Substitutions in a nanobody designed against Silvimonas NirD

The target is NirD, the small subunit of nitrite reductase from Silvimonas: MKQFQKICALHEIPSQGARVVNTDRQSQAIALFRTADDKVYALDDHCPHKGGALSHGLVFGGAVACPLHNFKVDLATGGAMAPEQGQVPCHTVEVRDGEVWLAVS

The starting binder is a nanobody, numbered sequentially along its chain: QVQLVESGGGLVQAGASLRLSCAASGSLFYIVGDSLGWYRQAPGKQRELVAAITLANNKPNYADSVKGRFTISRDRAKNMVYLQMNSLKPEDTAVYYCNFKFERESGSEDSWGQGTQVTVSS

The predicted pose of the binder on its target:
Amino acid sequence: MKQFQKICALHEIPSQGARVVNTDRQSQAIALFRTADDKVYALDDHCPHKGGALSHGLVFGGAVACPLHNFKVDLATGGAMAPEQGQVPCHTVEVRDGEVWLAVS
Amino acid sequence: QVQLVESGGGLVQAGASLRLSCAASGSLFYIVGDSLGWYRQAPGKQRELVAAITLANNKPNYADSVKGRFTISRDRAKNMVYLQMNSLKPEDTAVYYCNFKFERESGSEDSWGQGTQVTVSS
């Protein structure tokens, strides 16, 4: 059974935007992305192509575009969208009764 | 939720030292402003802050009554918070609670340990 920690209310993540979460288990922060249809995805806050904070990118559909070079990442998989290559680690996140829960490992 | 387990309490003479420990569950997620620390409650009194450390910048904060005597510290790798209590006085007698302060727009949802008793005899 996975254990989860409540992070914030859904409305505390900007629509088509992100909220950054820290943890001591890794040096890389985690970005929580909220899509227009109020789904939430959790990815490491790091652009795989040239670095930078993915949380500063443009969220549209099921993707986020890296702020530096418009490099696109699929939010559900963490994979770079064709023709680009790269992978961003994903984390398990759930929305329960308007609250965002992130799996602790 | 976050689970907190305290240890290190006991009965000591005035002027002695004790070190309290608090283990936080697994991996702890936090945002700016979240803190981990210690509160205490003596019989018939309200629970009061003793010391806390802001997780994002590791900045400690102390109640005036314990400054210079108590030191809060953190072992990030072990997810532990410690309270070194020196020069203990009978007025430090209380149940000490570990606390994760979780402040959000929707309100506070602090996590608390079950507490550990510290008794300082004169």

All structures here are computed, and every verdict on whether a swap helps, harms or preserves binding is a prediction, not a measurement.

The first mutant, I31M+N58D, ranks better than the starting design. In the binder's CDR1, I31 rests against target V21, whereas M31 reaches target I7, C8 and R19, perhaps because its longer, unbranched side chain can lie along that surface. Position 58 in CDR2 has no lasting target contact before or after. The contacts point to M31, but the swaps are not tested apart, and both are carried forward.

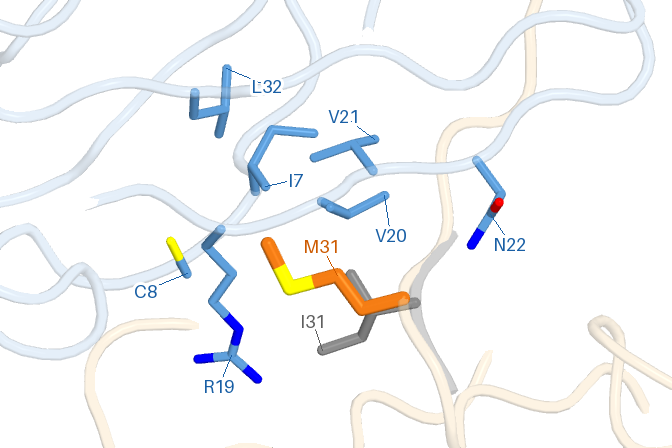
I31M near target I7, C8, R19 and V21, with the old side chain in gray, the new one in orange and target residues in blue. Throughout, dashed lines are the polar contacts of just the one model drawn; the discussion ignores those that don't recur across predictions.

S27N leaves the ranking essentially unchanged and is not kept. Like serine, asparagine at this CDR1 position hydrogen bonds to target T23 and lies against R25 and V104, so one small polar residue stands in for another.

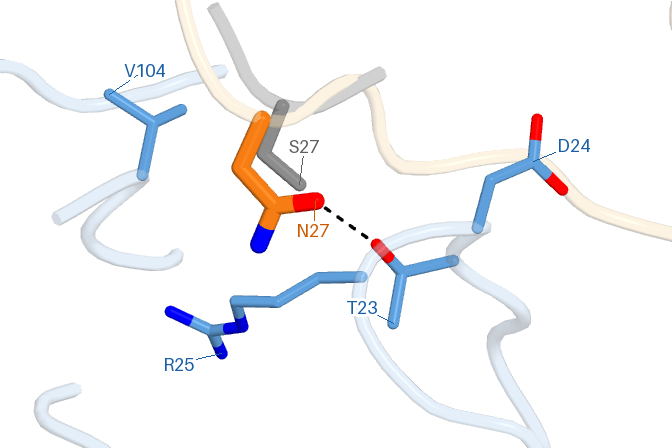
S27N with target T23, R25 and V104.

L28R+F29S ranks far worse than the best design so far, and no reliable complex is predicted. Binder L28 only grazes the target, but F29 sits among target Q5, I7, V21, T23, I30, L102, A103 and V104. Serine is too small and polar to fill this largely hydrophobic pocket, a likely cause, although the arginine may contribute.

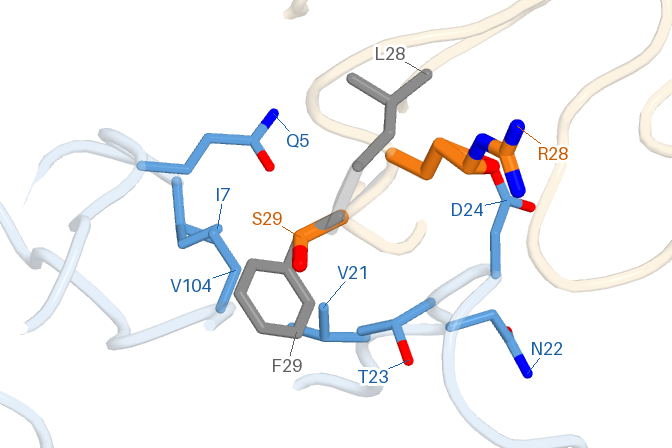
L28R+F29S with target Q5, I7, V21, T23 and V104.

L28N+F29S also ranks far worse, again without a dependable binding geometry. A neutral amide in place of arginine at binder position 28 brings no rescue. Suspicion falls on the shared F29S, but both mutants also remove L28.

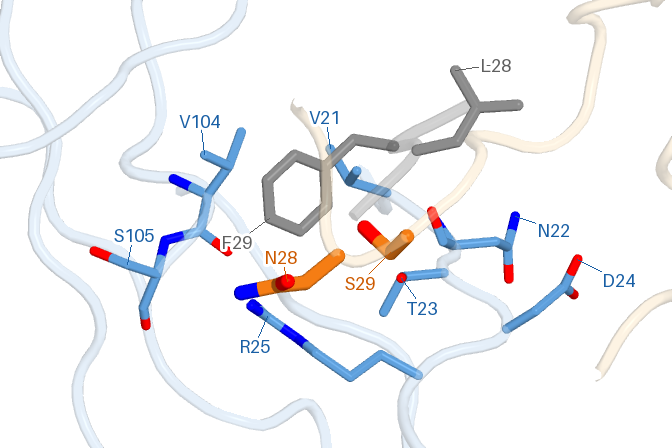
L28N+F29S laid onto the earlier design's pose, with target V21, T23, R25 and V104.

With M31Y+R104N the design ranks much worse, and its placement on the target is uncertain. A rigid ring replaces the flexible binder M31 beside target I7, C8 and R19. In CDR3, the swap removes R104, which hydrogen bonds to the backbone of target I7 and touches C8 and E12. Crowding at 31 or lost reach at 104 could be responsible.

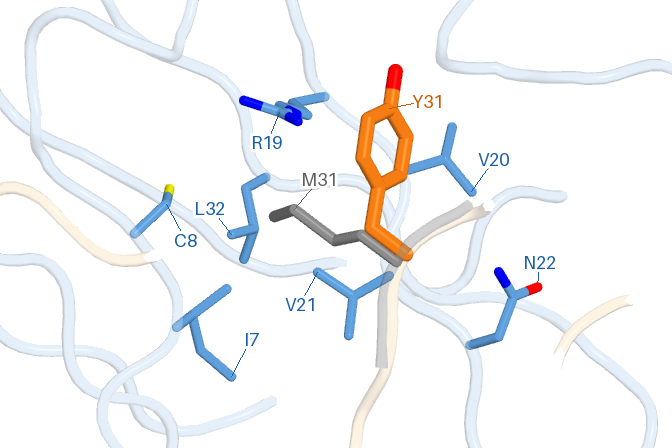
M31Y laid onto the earlier design's pose, with target I7, C8, R19 and V21.

F29L+R104N ranks far worse too, with no trustworthy model of the complex. Leucine keeps binder position 29 hydrophobic but offers less surface, while asparagine is much shorter than the arginine that reaches the backbone of target I7. Weakening CDR1 and CDR3 together may be too much, though neither swap can be blamed alone.

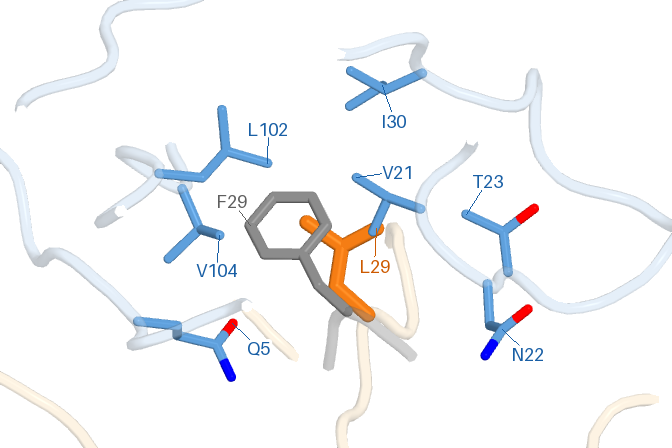
F29L with target Q5, V21, I30, L102 and V104.

The single swap F29Y ranks about level with the best design so far and is not adopted. Tyrosine keeps the pocket contacts of binder F29 and adds a hydrogen bond to the backbone of target A103. That bond may only repay the cost of burying a hydroxyl group.

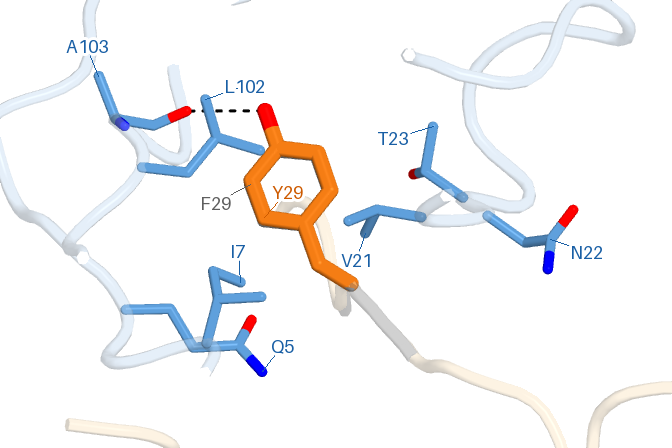
F29Y with target Q5, I7, V21, L102 and A103.

Y30D+R104I drops to a far worse rank and yields no credible complex. Binder Y30 pairs its backbone with target N22, lies along N22, T23 and D24, and hydrogen bonds to D24. Aspartate would remove the ring and bring a negative charge close to that acidic residue. Isoleucine at binder position 104 also has no side-chain hydrogen bond to offer, so either swap could matter.

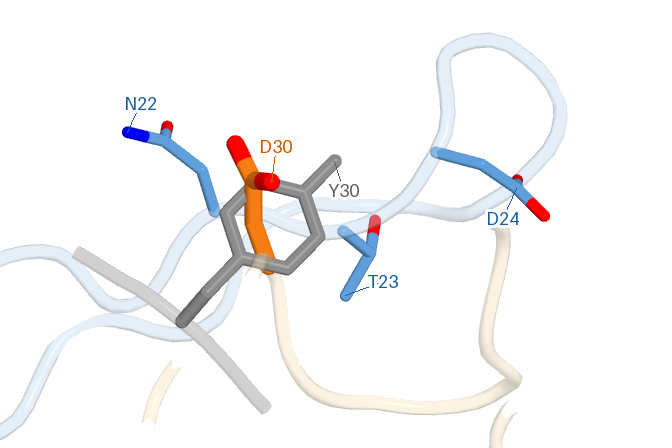
Y30D with target N22, T23 and D24.

F29W+Y30D likewise ranks far worse, and the binder cannot be placed with confidence. Tryptophan may be too bulky for the pocket around target I7, V21 and L102, but aspartate again risks repulsion from target D24. The pair therefore does not settle whether tryptophan fits.

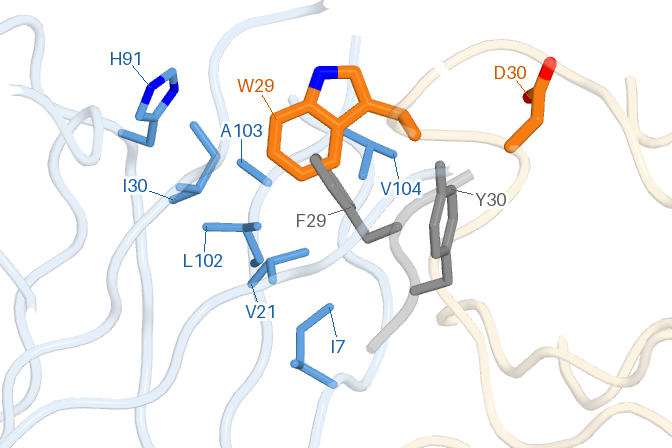
F29W+Y30D with target I7, V21, I30, L102 and V104.

F29Q+G107K ranks worse. Binder Q29 keeps the backbone hydrogen bond to target Q5 and forms new ones to Q5 and the backbone of L102, but it packs only against L102 and V104, letting go of residues such as I7 and V21. Polar bonds seem a poor exchange for hydrophobic burial here. Position 107 in CDR3 stays clear of the target, although losing glycine could affect the loop.

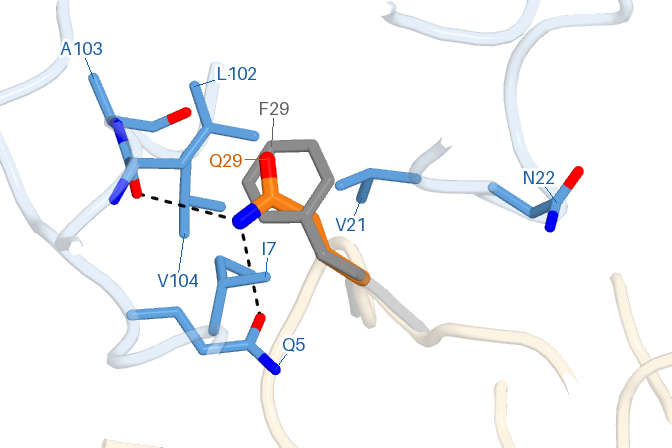
F29Q with target Q5, I7, V21, L102 and V104.

F102H+R104N ranks better, and both CDR3 swaps are carried forward. Binder F102 only skims target Q5 and K6, whereas H102 touches and hydrogen bonds to target E12. N104 gives up arginine's bond to the I7 backbone and also bonds to E12, while binder E105 no longer sits unfavorably near that carboxylate. Since R104N appears earlier in mutants that rank far worse, its value may depend on having histidine alongside.

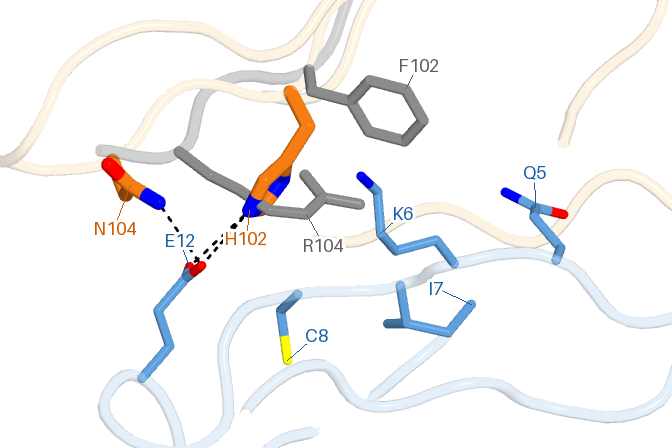
F102H+R104N with target Q5, K6, I7, C8 and E12.

Against this new best design, F29I+M31L ranks far worse. Binder I29 stays in the pocket but loses target T23 and A103, and L31 trades target I7 and C8 for V21 while keeping R19. The hydrogen bond from binder H102 to target E12 also disappears. Both residues remain hydrophobic, so shape is the likelier problem, perhaps isoleucine's branch next to the backbone.

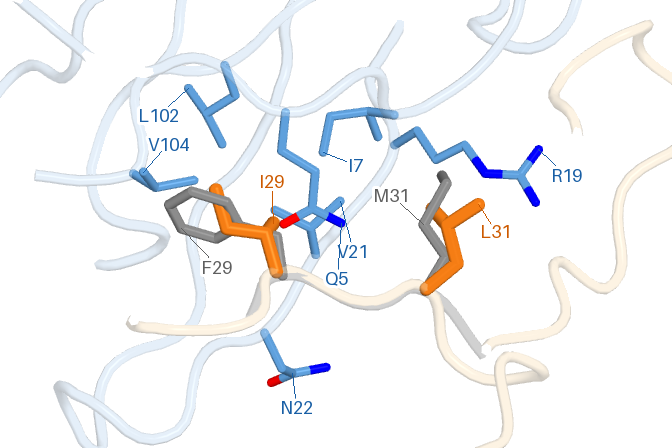
F29I+M31L with target Q5, I7, R19, V21, L102 and V104.

The reversion N104R ranks worse. Arginine forms salt bridges with target E12 and E99, but it also approaches the positive target K6. Binder H102 shifts its hydrogen bond from E12 to the I7 backbone, and binder E105 again lies close to E12. With histidine present, asparagine is thus preferred, apparently because the surrounding arrangement outweighs the salt bridges.

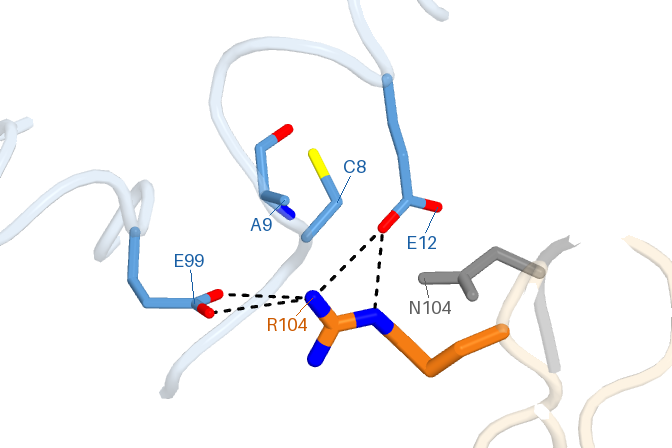
N104R with target C8, A9, E12 and E99.

S27D makes no appreciable difference to the ranking and is left out. Aspartate gains a salt bridge to target R25 but loses serine's hydrogen bond to T23 and its contact with V104. The gain and losses seem to cancel.

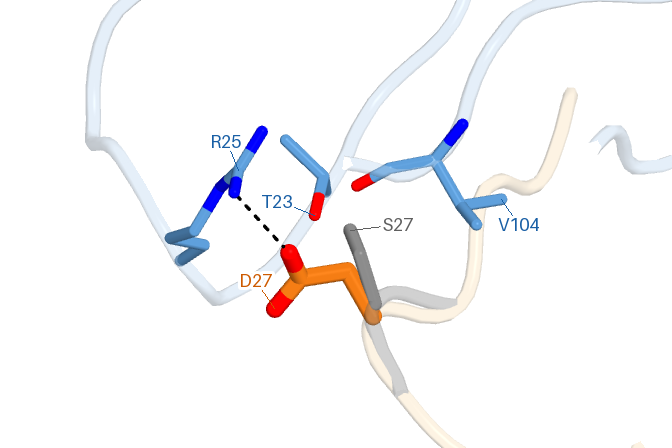
S27D with target T23, R25 and V104.

F29L on its own ranks about the same as the best design so far, so F29 stays. Leucine keeps the backbone bond to target Q5 and all the packing except that with A103. The pocket therefore does not demand an aromatic ring. The earlier F29L+R104N mutant differs from this one only in having F102, which supports a role for binder H102.

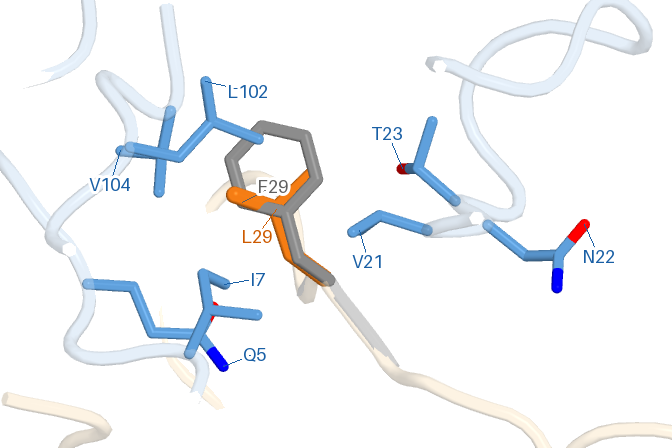
F29L with target Q5, I7, V21, T23, L102 and V104.

For L28G the rank is far worse. Glycine keeps the backbone hydrogen bond to target T23 and adds one to Q5, but binder Q1, V2 and S27 lose contacts with target F4, Q5 and R25, respectively. The leucine side chain does little directly at the interface, so it may instead hold CDR1 in shape, whereas glycine would loosen the loop. L28 may then matter in the F29S mutants as well.

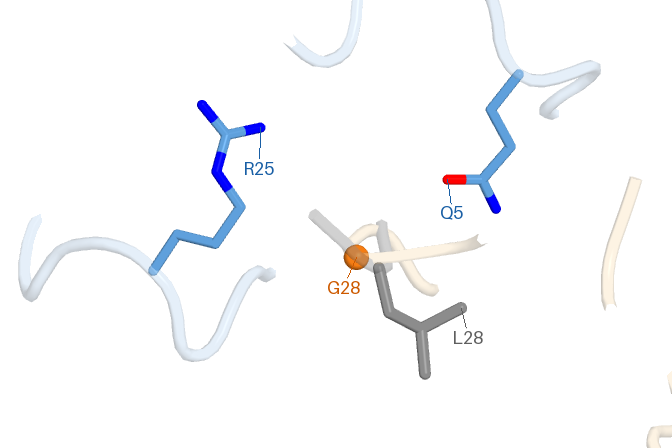
L28G with target Q5 and R25.

M31V ranks on a par with the best design so far and is not retained. Valine leaves target I7 and C8 and rests on R19 and V21, so methionine's reach is dispensable in this setting. L31 touches the same residues, which hints that F29I is the more harmful half of F29I+M31L.

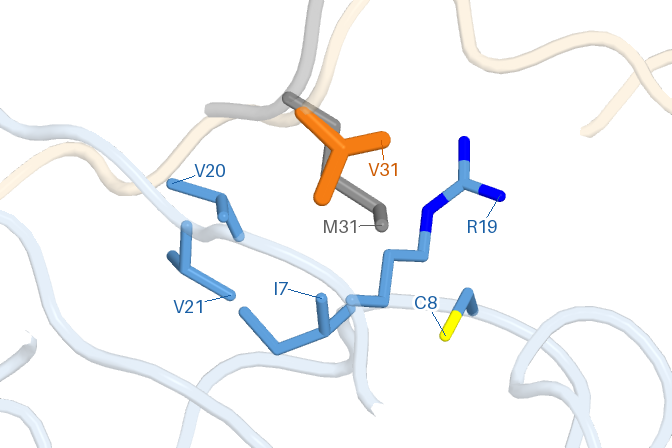
M31V with target I7, C8, R19 and V21.

N104A ranks worse. Alanine still touches target E12 but cannot hydrogen bond to it, and the salt bridge between binder E109 and target K6 is lost too. The asparagine amide appears to contribute more than a small size.

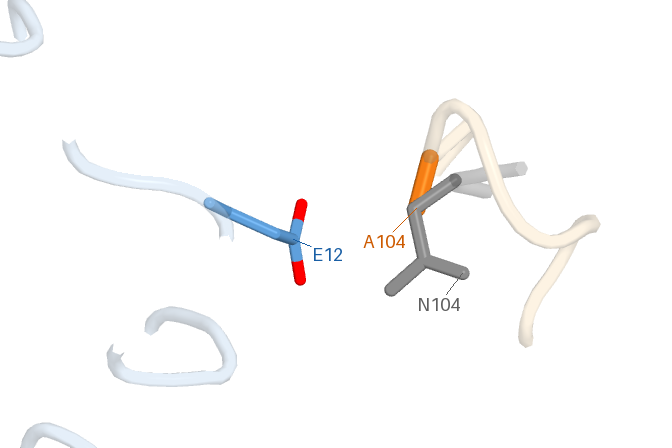
N104A with target E12.

S27N, now made alongside H102 and N104, ranks better and is kept. Asparagine retains the hydrogen bond to target T23 and the packing against R25 and V104, while serine's hydrogen bond to R25 is lost. These contacts do not explain the gain, or why the same swap is neutral earlier.

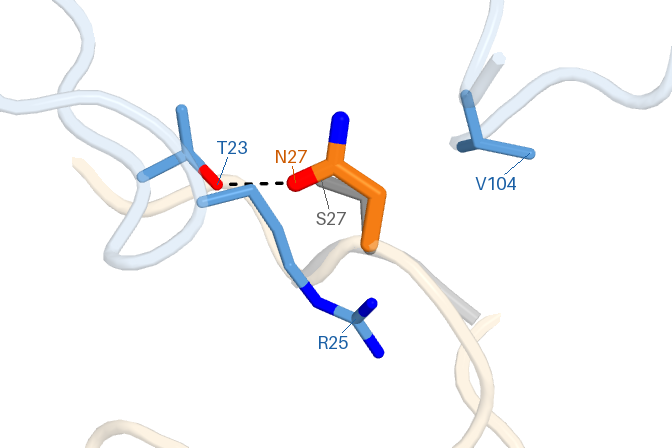
S27N with target T23, R25 and V104.

The best design overall carries S27N+I31M+N58D+F102H+R104N, ranks far better than the start and has a confidently predicted interface: QVQLVESGGGLVQAGASLRLSCAASGNLFYMVGDSLGWYRQAPGKQRELVAAITLANDKPNYADSVKGRFTISRDRAKNMVYLQMNSLKPEDTAVYYCNFKHENESGSEDSWGQGTQVTVSS

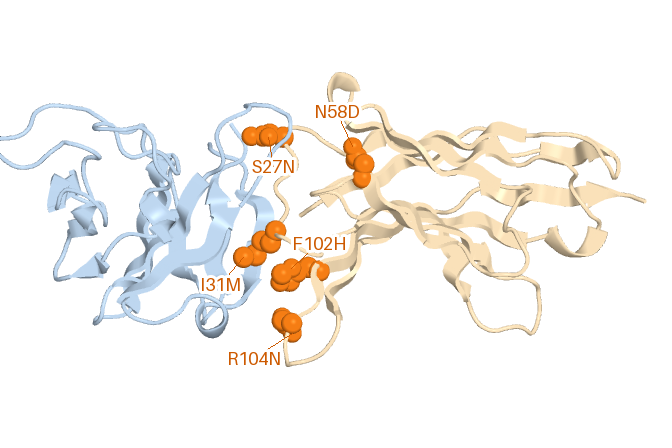
The whole final complex, with the target in pale blue, the binder in pale orange and side chains that differ from the start as orange spheres.

The predictions favor a binder whose CDR1 fills the pocket around target I7, V21, L102 and V104 from position 29, using phenylalanine, tyrosine or, with H102 present, leucine. They also favor keeping L28, a small polar residue at 27, preferably asparagine, and methionine or valine at 31. Binder Y30 and the framework residues R74 and R76 engage target D24, although none is tested alone. In CDR3, the preferred pair is H102 and N104, both hydrogen bonding to target E12, with binder E109 forming a salt bridge to target K6.

The swaps to avoid are glycine at binder position 28 and, beside H102, arginine or alanine at 104. Serine, glutamine, isoleucine or tryptophan at 29, aspartate at 30 and tyrosine at 31 are suspect, but appear only in double mutants. Throughout, an added hydrogen bond or salt bridge does not by itself improve predicted binding, and a swap's value can depend on the rest of the binder.